# Shaping a nanobody against a Tsi6 domain-containing protein

The site on this target, a Tsi6 domain-containing protein from Gammaproteobacteria, poses a mixed chemical problem. Its helices and loops set aromatic rings and leucines beside histidines and charged groups, so a binder must cover oily surface without stranding polar atoms away from water. All structures and outcomes here are computed predictions, plausible but untested by experiment.

Target sequence: MTATDRLSLLQYEHLGLDDVAAAEFKVALGELRKLALGDRYEHHAALHLGDIAEAENRQQLDQTKNWGIGFLQGLTCAQTLTEEQVRALRGVFQAAAKRSLARMPG

Starting nanobody: EVQLVESGGGLVQPGGSLRLSCAASGSTSGTYLMAWYRQAPGKGRELVAGIKRTGRIYYADSVKGRFTISRDNAKNTLYLQMNSLRPEDTAVYYCAFLITDPATFTTHDYWGQGTLVTVSS

A model of the two together, with the target as the first chain:
């Protein structure tokens, strides 16, 4: 894999995470790539997944989840992806949020 | 359309300081990440410091405690204060903005031309 500016930003941005959060982001990114949505949506969705993995507390997790929900609603309203594609992407976001929540106290 | 122009590089002795600036022009709404990268001779480009839209700030381990990233929202300018410089900090330093566009669901990477920092006696 070449160190492209976009992929390098995602990889390097998450190098400052603890090992667990970095591993969670890599899992989520793998799930996202399996959806084969195309670079446009994949790159933007990956930023949301990174934000979710980086959340340090419940308030940050709620904020980053809500940004992800807004992105999914935008995709739905614009009819840019099929309903099945949006549903699958929502599942990826939900799984990422669940992993991040499980890391948190309370 | 965003254009980034770095300045503040130069030759400095070990232990010295420099302040890099990155002036952004154009629409910067939707900025996700503002960062400084560097590329030393014969090496790959590496993240030095970054500020995310969440307010989270990152530093590479090699610069923690010596470098400080900051921004001036009124001037659309990103800064890197580099103190206690070492020869291994010698590199071309690049400013980078990652900007999202929610209307088109796209992301855009913008890079400056780079500014050379040389730390040598």

Numbering is sequential along each chain, not by an antibody scheme. Replacements are made in the template, the best binder so far.

## CDR2 and CDR3 on the target's helices

Design 1. Does binding rise after T54L?

Prediction: Yes, modelled binding rises. Binder Thr54, in CDR2, touches only target Trp67, whereas leucine also reaches Asp51, Glu54 and Thr64. The larger nonpolar side chain probably fills this space better. T54L enters the template.

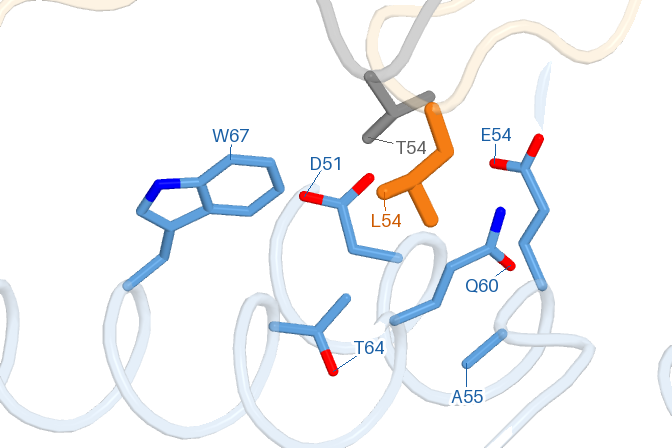
T54L, with the old side chain in gray, the new in orange, and target residues including Thr64 and Trp67 in blue. Dashes in these pictures mark polar contacts in a single prediction; the description keeps to bonds found in a majority of the models.

Design 2. Is a binder with T106R and T107V at least as good as the template?

Prediction: Yes, it is expected to surpass it. In CDR3, Val107 gives up threonine's hydrogen bonds to target Arg6, keeps His44 and Leu47, and adds His43. Binder Arg106 loses a backbone hydrogen bond to target His44 and lies against the like-charged Arg40. Valine's packing may outweigh those costs, though neither replacement is isolated. Both carry forward.

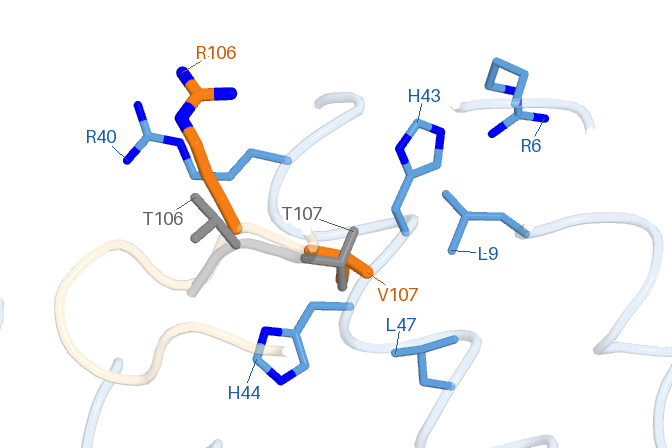
T106R and T107V beside target Arg40, His43, His44 and Leu47.

## The target's Tyr12 and the adjoining loop

Design 3. Will the target be bound less tightly after Y58F?

Prediction: No, computed binding is about equally tight. The binder's ring stays on target Leu15 and adds Gly16, suggesting that the hydroxyl contributes little. The template is unchanged.

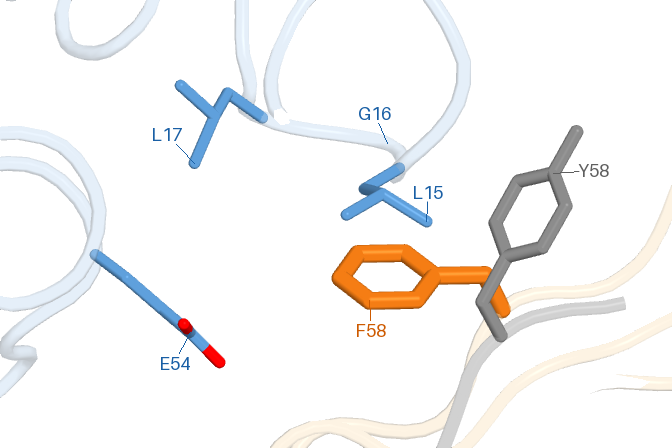
Y58F beside target Leu15 and Gly16.

Design 4. With K52R, Y58F and D109L, would binding remain the same?

Prediction: No, it is expected to increase. Binder Lys52 touches target Leu15 and forms a salt bridge with Glu54. Arginine's broader charged group bridges both Asp51 and Glu54, while the residue hydrogen-bonds to the Leu15 backbone and rests against Gly16 and Leu17. Binder Asp109 only grazes target Thr4, but Leu109 meets target Tyr12, as does binder Tyr37. Both charge pairing and ring burial may help. All three replacements join the template.

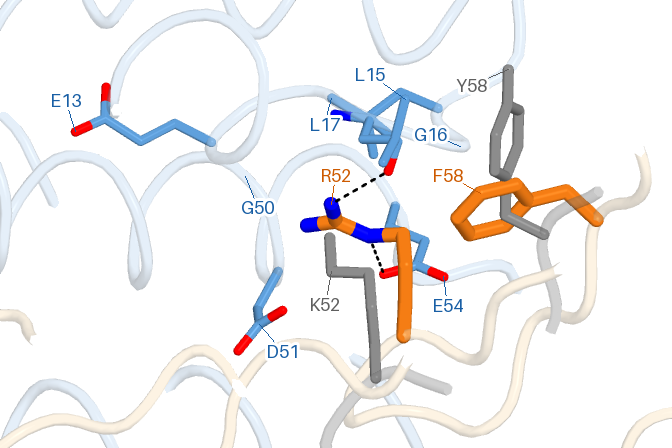
K52R and Y58F near target Leu15, Gly16, Asp51 and Glu54.

Design 5. Do R53T, R106L and L109I make the binder stick better?

Prediction: No, modelled binding is far worse. Binder positions 53 and 106 still touch target Trp67 and Arg40, respectively, but the binder shifts, and its Ile109 and Tyr37 lose target Tyr12. Isoleucine's different branching may fit poorly, although any of the three could contribute.

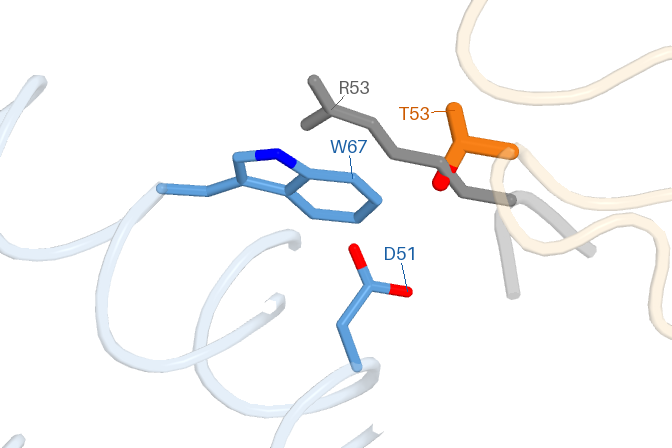
R53T beside target Asp51 and Trp67.

## The target's Trp67 patch and Phe71 pocket

Design 6. With L54T, would the complex be more or less stable?

Prediction: Less stable, as modelled. The template's Leu54 touches target Glu54, Gln60, Thr64 and Trp67. Threonine retains only Trp67, and the binder moves. This lone reversal supports the reading of design 1.

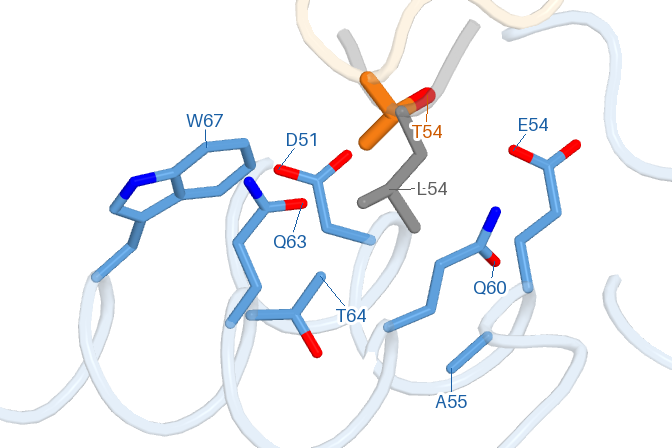
L54T among target Glu54, Gln60, Thr64 and Trp67.

Design 7. Does binding rise after S29A, L54T and R106S?

Prediction: No, computed binding falls. Binder position 29 has no stable contact either way, and Ser106 merely brushes target Arg40 and His44. Binder Thr54 again keeps only target Trp67, which could suffice to explain the decline.

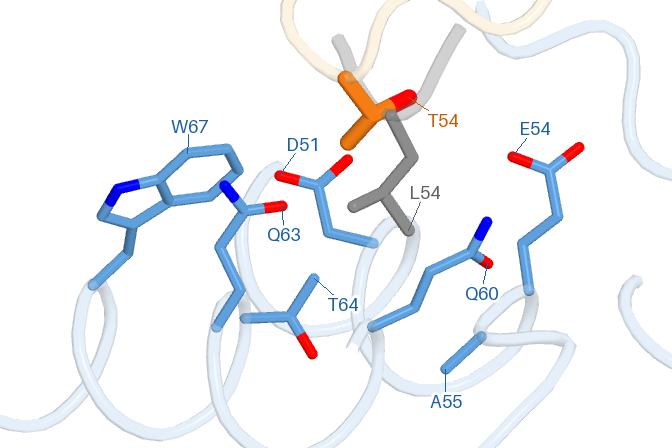
L54T near target Thr64 and Trp67.

Design 8. Does a binder with L33F, R53I and F105Y at least match the template?

Prediction: No, it is expected to fall far short. Binder Phe33 keeps target Leu15 but loses Tyr12, while binder Ile53 stays on target Trp67. The template's Phe105 occupies a pocket formed by target Tyr41, Phe71, Gly74, Leu75 and Ala78. Tyrosine hydrogen-bonds to the Gly74 backbone but loses Ala78. The whole binder shifts, and no single cause can be assigned.

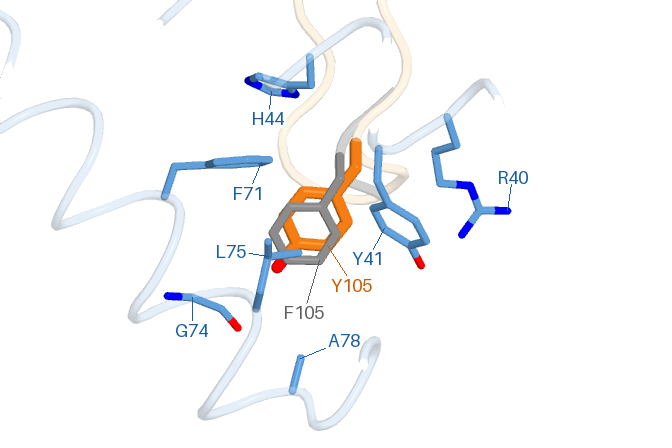
F105Y among target Tyr41, Phe71, Gly74 and Ala78.

Design 9. Will the target be held less tightly after L54T and H108Y?

Prediction: Yes, the modelled hold is weaker. Neither side chain at binder position 108 steadily touches the target. Thr54 sheds the same packing as in design 6, making it the likelier cause.

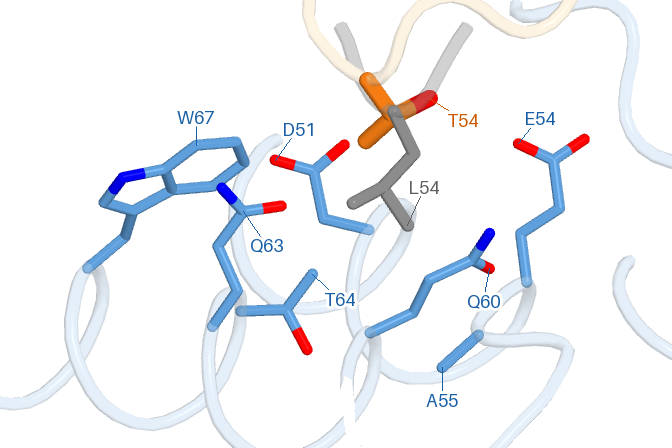
L54T beside target Gln60, Thr64 and Trp67.

Design 10. Would L54M, L98F and F105Y leave binding the same?

Prediction: No, it is expected to decrease sharply. The template's Leu98 sits against target Tyr12 and Leu47, so three packing sites change together. The new binder cannot be placed reliably, leaving no contacts to explain the result.

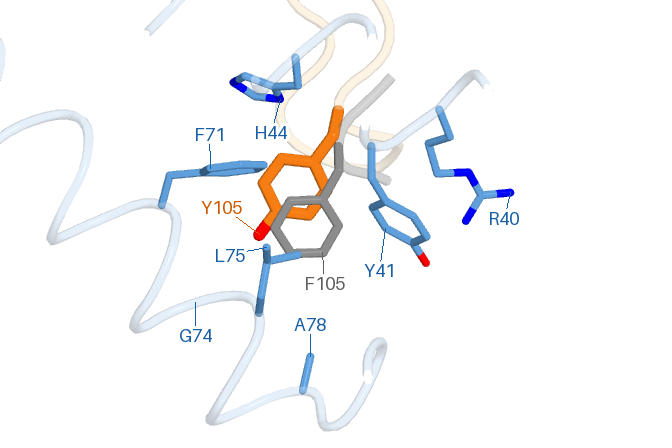
F105Y with target Tyr41, Phe71 and Leu75.

Design 11. Do Y32F, F58W and F105Y improve the binder's grip?

Prediction: No, computed binding worsens. Binder Phe32 loses tyrosine's hydrogen bond to target His48, and binder Trp58 keeps target Leu15 but loses Gly16. Binder Tyr105 retains the pocket contacts and bonds to the target's Gly74 backbone, so an added hydrogen bond need not mean a better design. Design 4 remains the template.

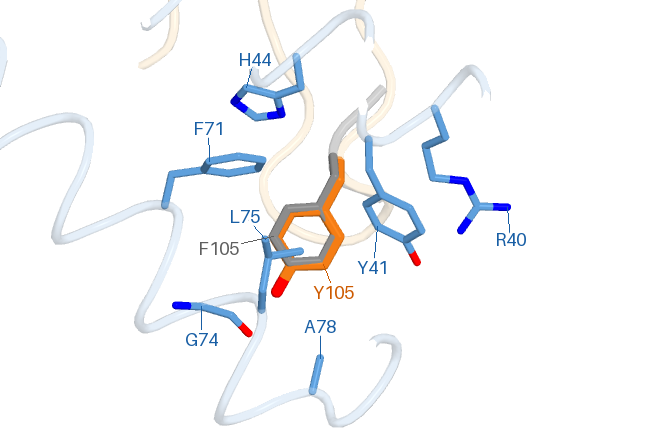
F105Y near target Gly74, Leu75 and Ala78.

## CDR1 and CDR3 across the site

Design 12. Would Y32G, T104D and H108Y make the complex more or less stable?

Prediction: More stable, as modelled. Binder Gly32 abandons tyrosine's contacts with target Leu47, His48 and Asp51. Binder Asp104 keeps threonine's backbone hydrogen bond to target Arg40, and position 108 still makes no lasting contact. These contacts do not explain the gain, though a negative charge near Arg40 might help. All three enter the template.

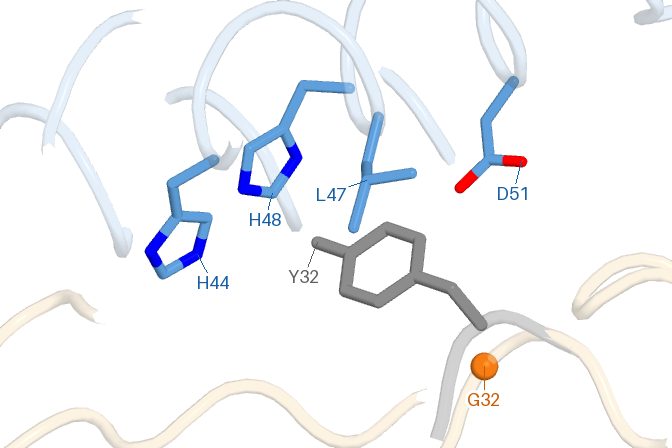
Y32G beside target Leu47, His48 and Asp51.

Design 13. Does binding rise after L54T, R106S and L109A?

Prediction: No, computed binding falls steeply. Binder Thr54 keeps only target Trp67, and Ser106 trades target Arg40 for a hydrogen bond to Arg6. Binder Ala109 leaves target Tyr12 and only skims residues near the target's start. The binder shifts, plausibly because smaller side chains remove several supports at once.

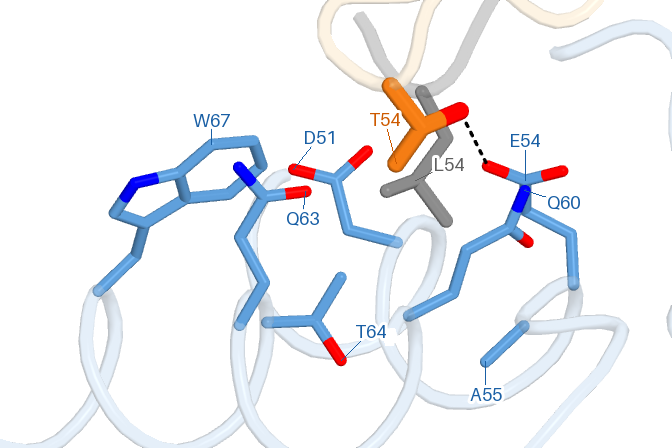
L54T with target Glu54, Thr64 and Trp67.

Design 14. Is a binder with F58L and F105A at least as good as the template?

Prediction: No, it is expected to be far worse. Binder Leu58 preserves contact with target Leu15 and Gly16, but binder Ala105 loses target Phe71, Gly74, Leu75 and Ala78, plus the backbone bond to His44. The emptied pocket is the likely cause, though F105A is not tried alone.

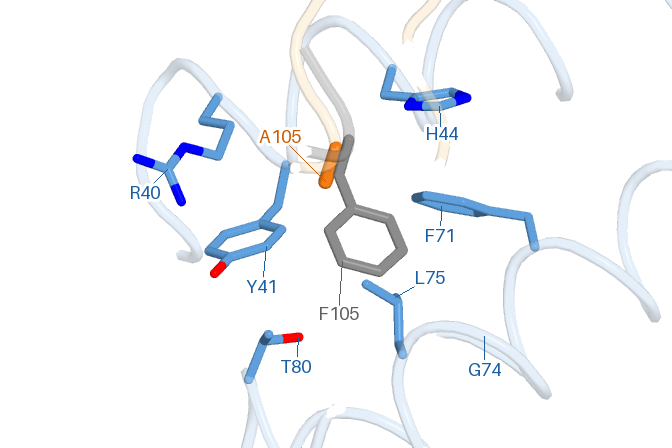
F105A among target Tyr41, Phe71 and Leu75.

Design 15. Will the target be bound less tightly after L33V, D104Y and Y110R?

Prediction: Yes, modelled binding is much looser. The binder's shorter Val33 loses target Tyr12 and Leu15 and scarcely reaches Leu10. Binder Tyr104 keeps the backbone bond to target Arg40, and position 110 has no steady contact either way. The binder shifts, and its Arg52 loses the salt bridge to target Asp51. Lost packing and altered charge may both matter.

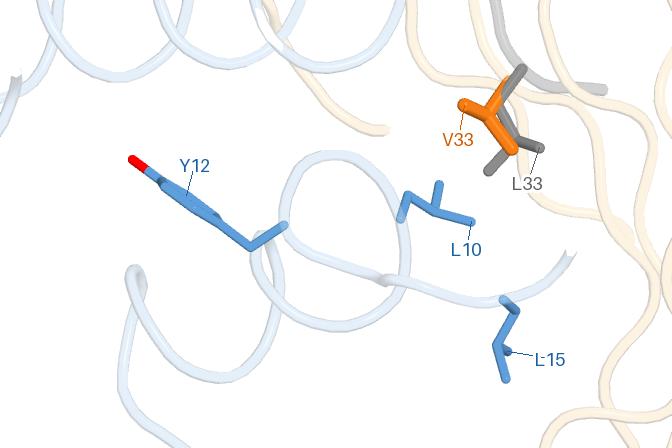
L33V beside target Leu10, Tyr12 and Leu15.

Design 16. If V107Q were the only difference, would binding remain the same?

Prediction: No, it is expected to decrease greatly. Binder Gln107 keeps valine's contacts with target His43, His44 and Leu47 and adds a hydrogen bond to His44, so contacts alone do not explain the loss. Burying a longer, polar side chain may cost more than that bond repays.

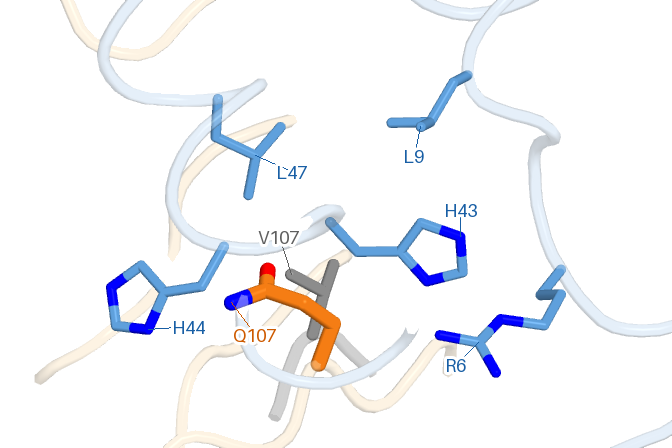
V107Q against target His43, His44 and Leu47.

## The whole interface

Design 12 is the best overall, with a confidently modelled interface and predicted binding far better than at the start. It carries Y32G, K52R, T54L, Y58F, T104D, T106R, T107V, H108Y and D109L.

Final nanobody: EVQLVESGGGLVQPGGSLRLSCAASGSTSGTGLMAWYRQAPGKGRELVAGIRRLGRIFYADSVKGRFTISRDNAKNTLYLQMNSLRPEDTAVYYCAFLITDPADFRVYLYWGQGTLVTVSS

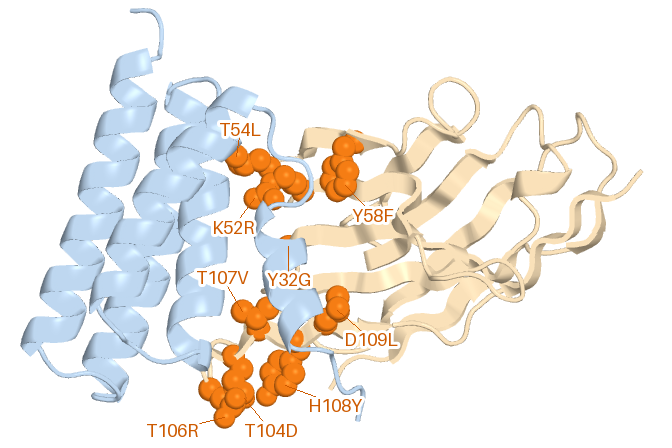
The final complex, with the target pale blue, the binder pale orange, and side chains that differ from the start as orange spheres.

The predictions favor well-fitted nonpolar side chains, most clearly binder Leu54 beside target Trp67 and binder Val107 against target His43, His44 and Leu47. Combined replacements also point to binder Phe105 in the target's Phe71 pocket, and binder Leu33 and Leu109 around target Tyr12. Alongside this packing, binder Arg52 and Arg56 supply positive charge to the acidic patch around target Glu54.

The predictions disfavor threonine at binder position 54 and glutamine at 107. With less certainty, they argue against shrinking or reshaping the side chains at 33, 105 and 109. At these packing sites, they tend to favor nonpolar fit over an extra hydrogen bond.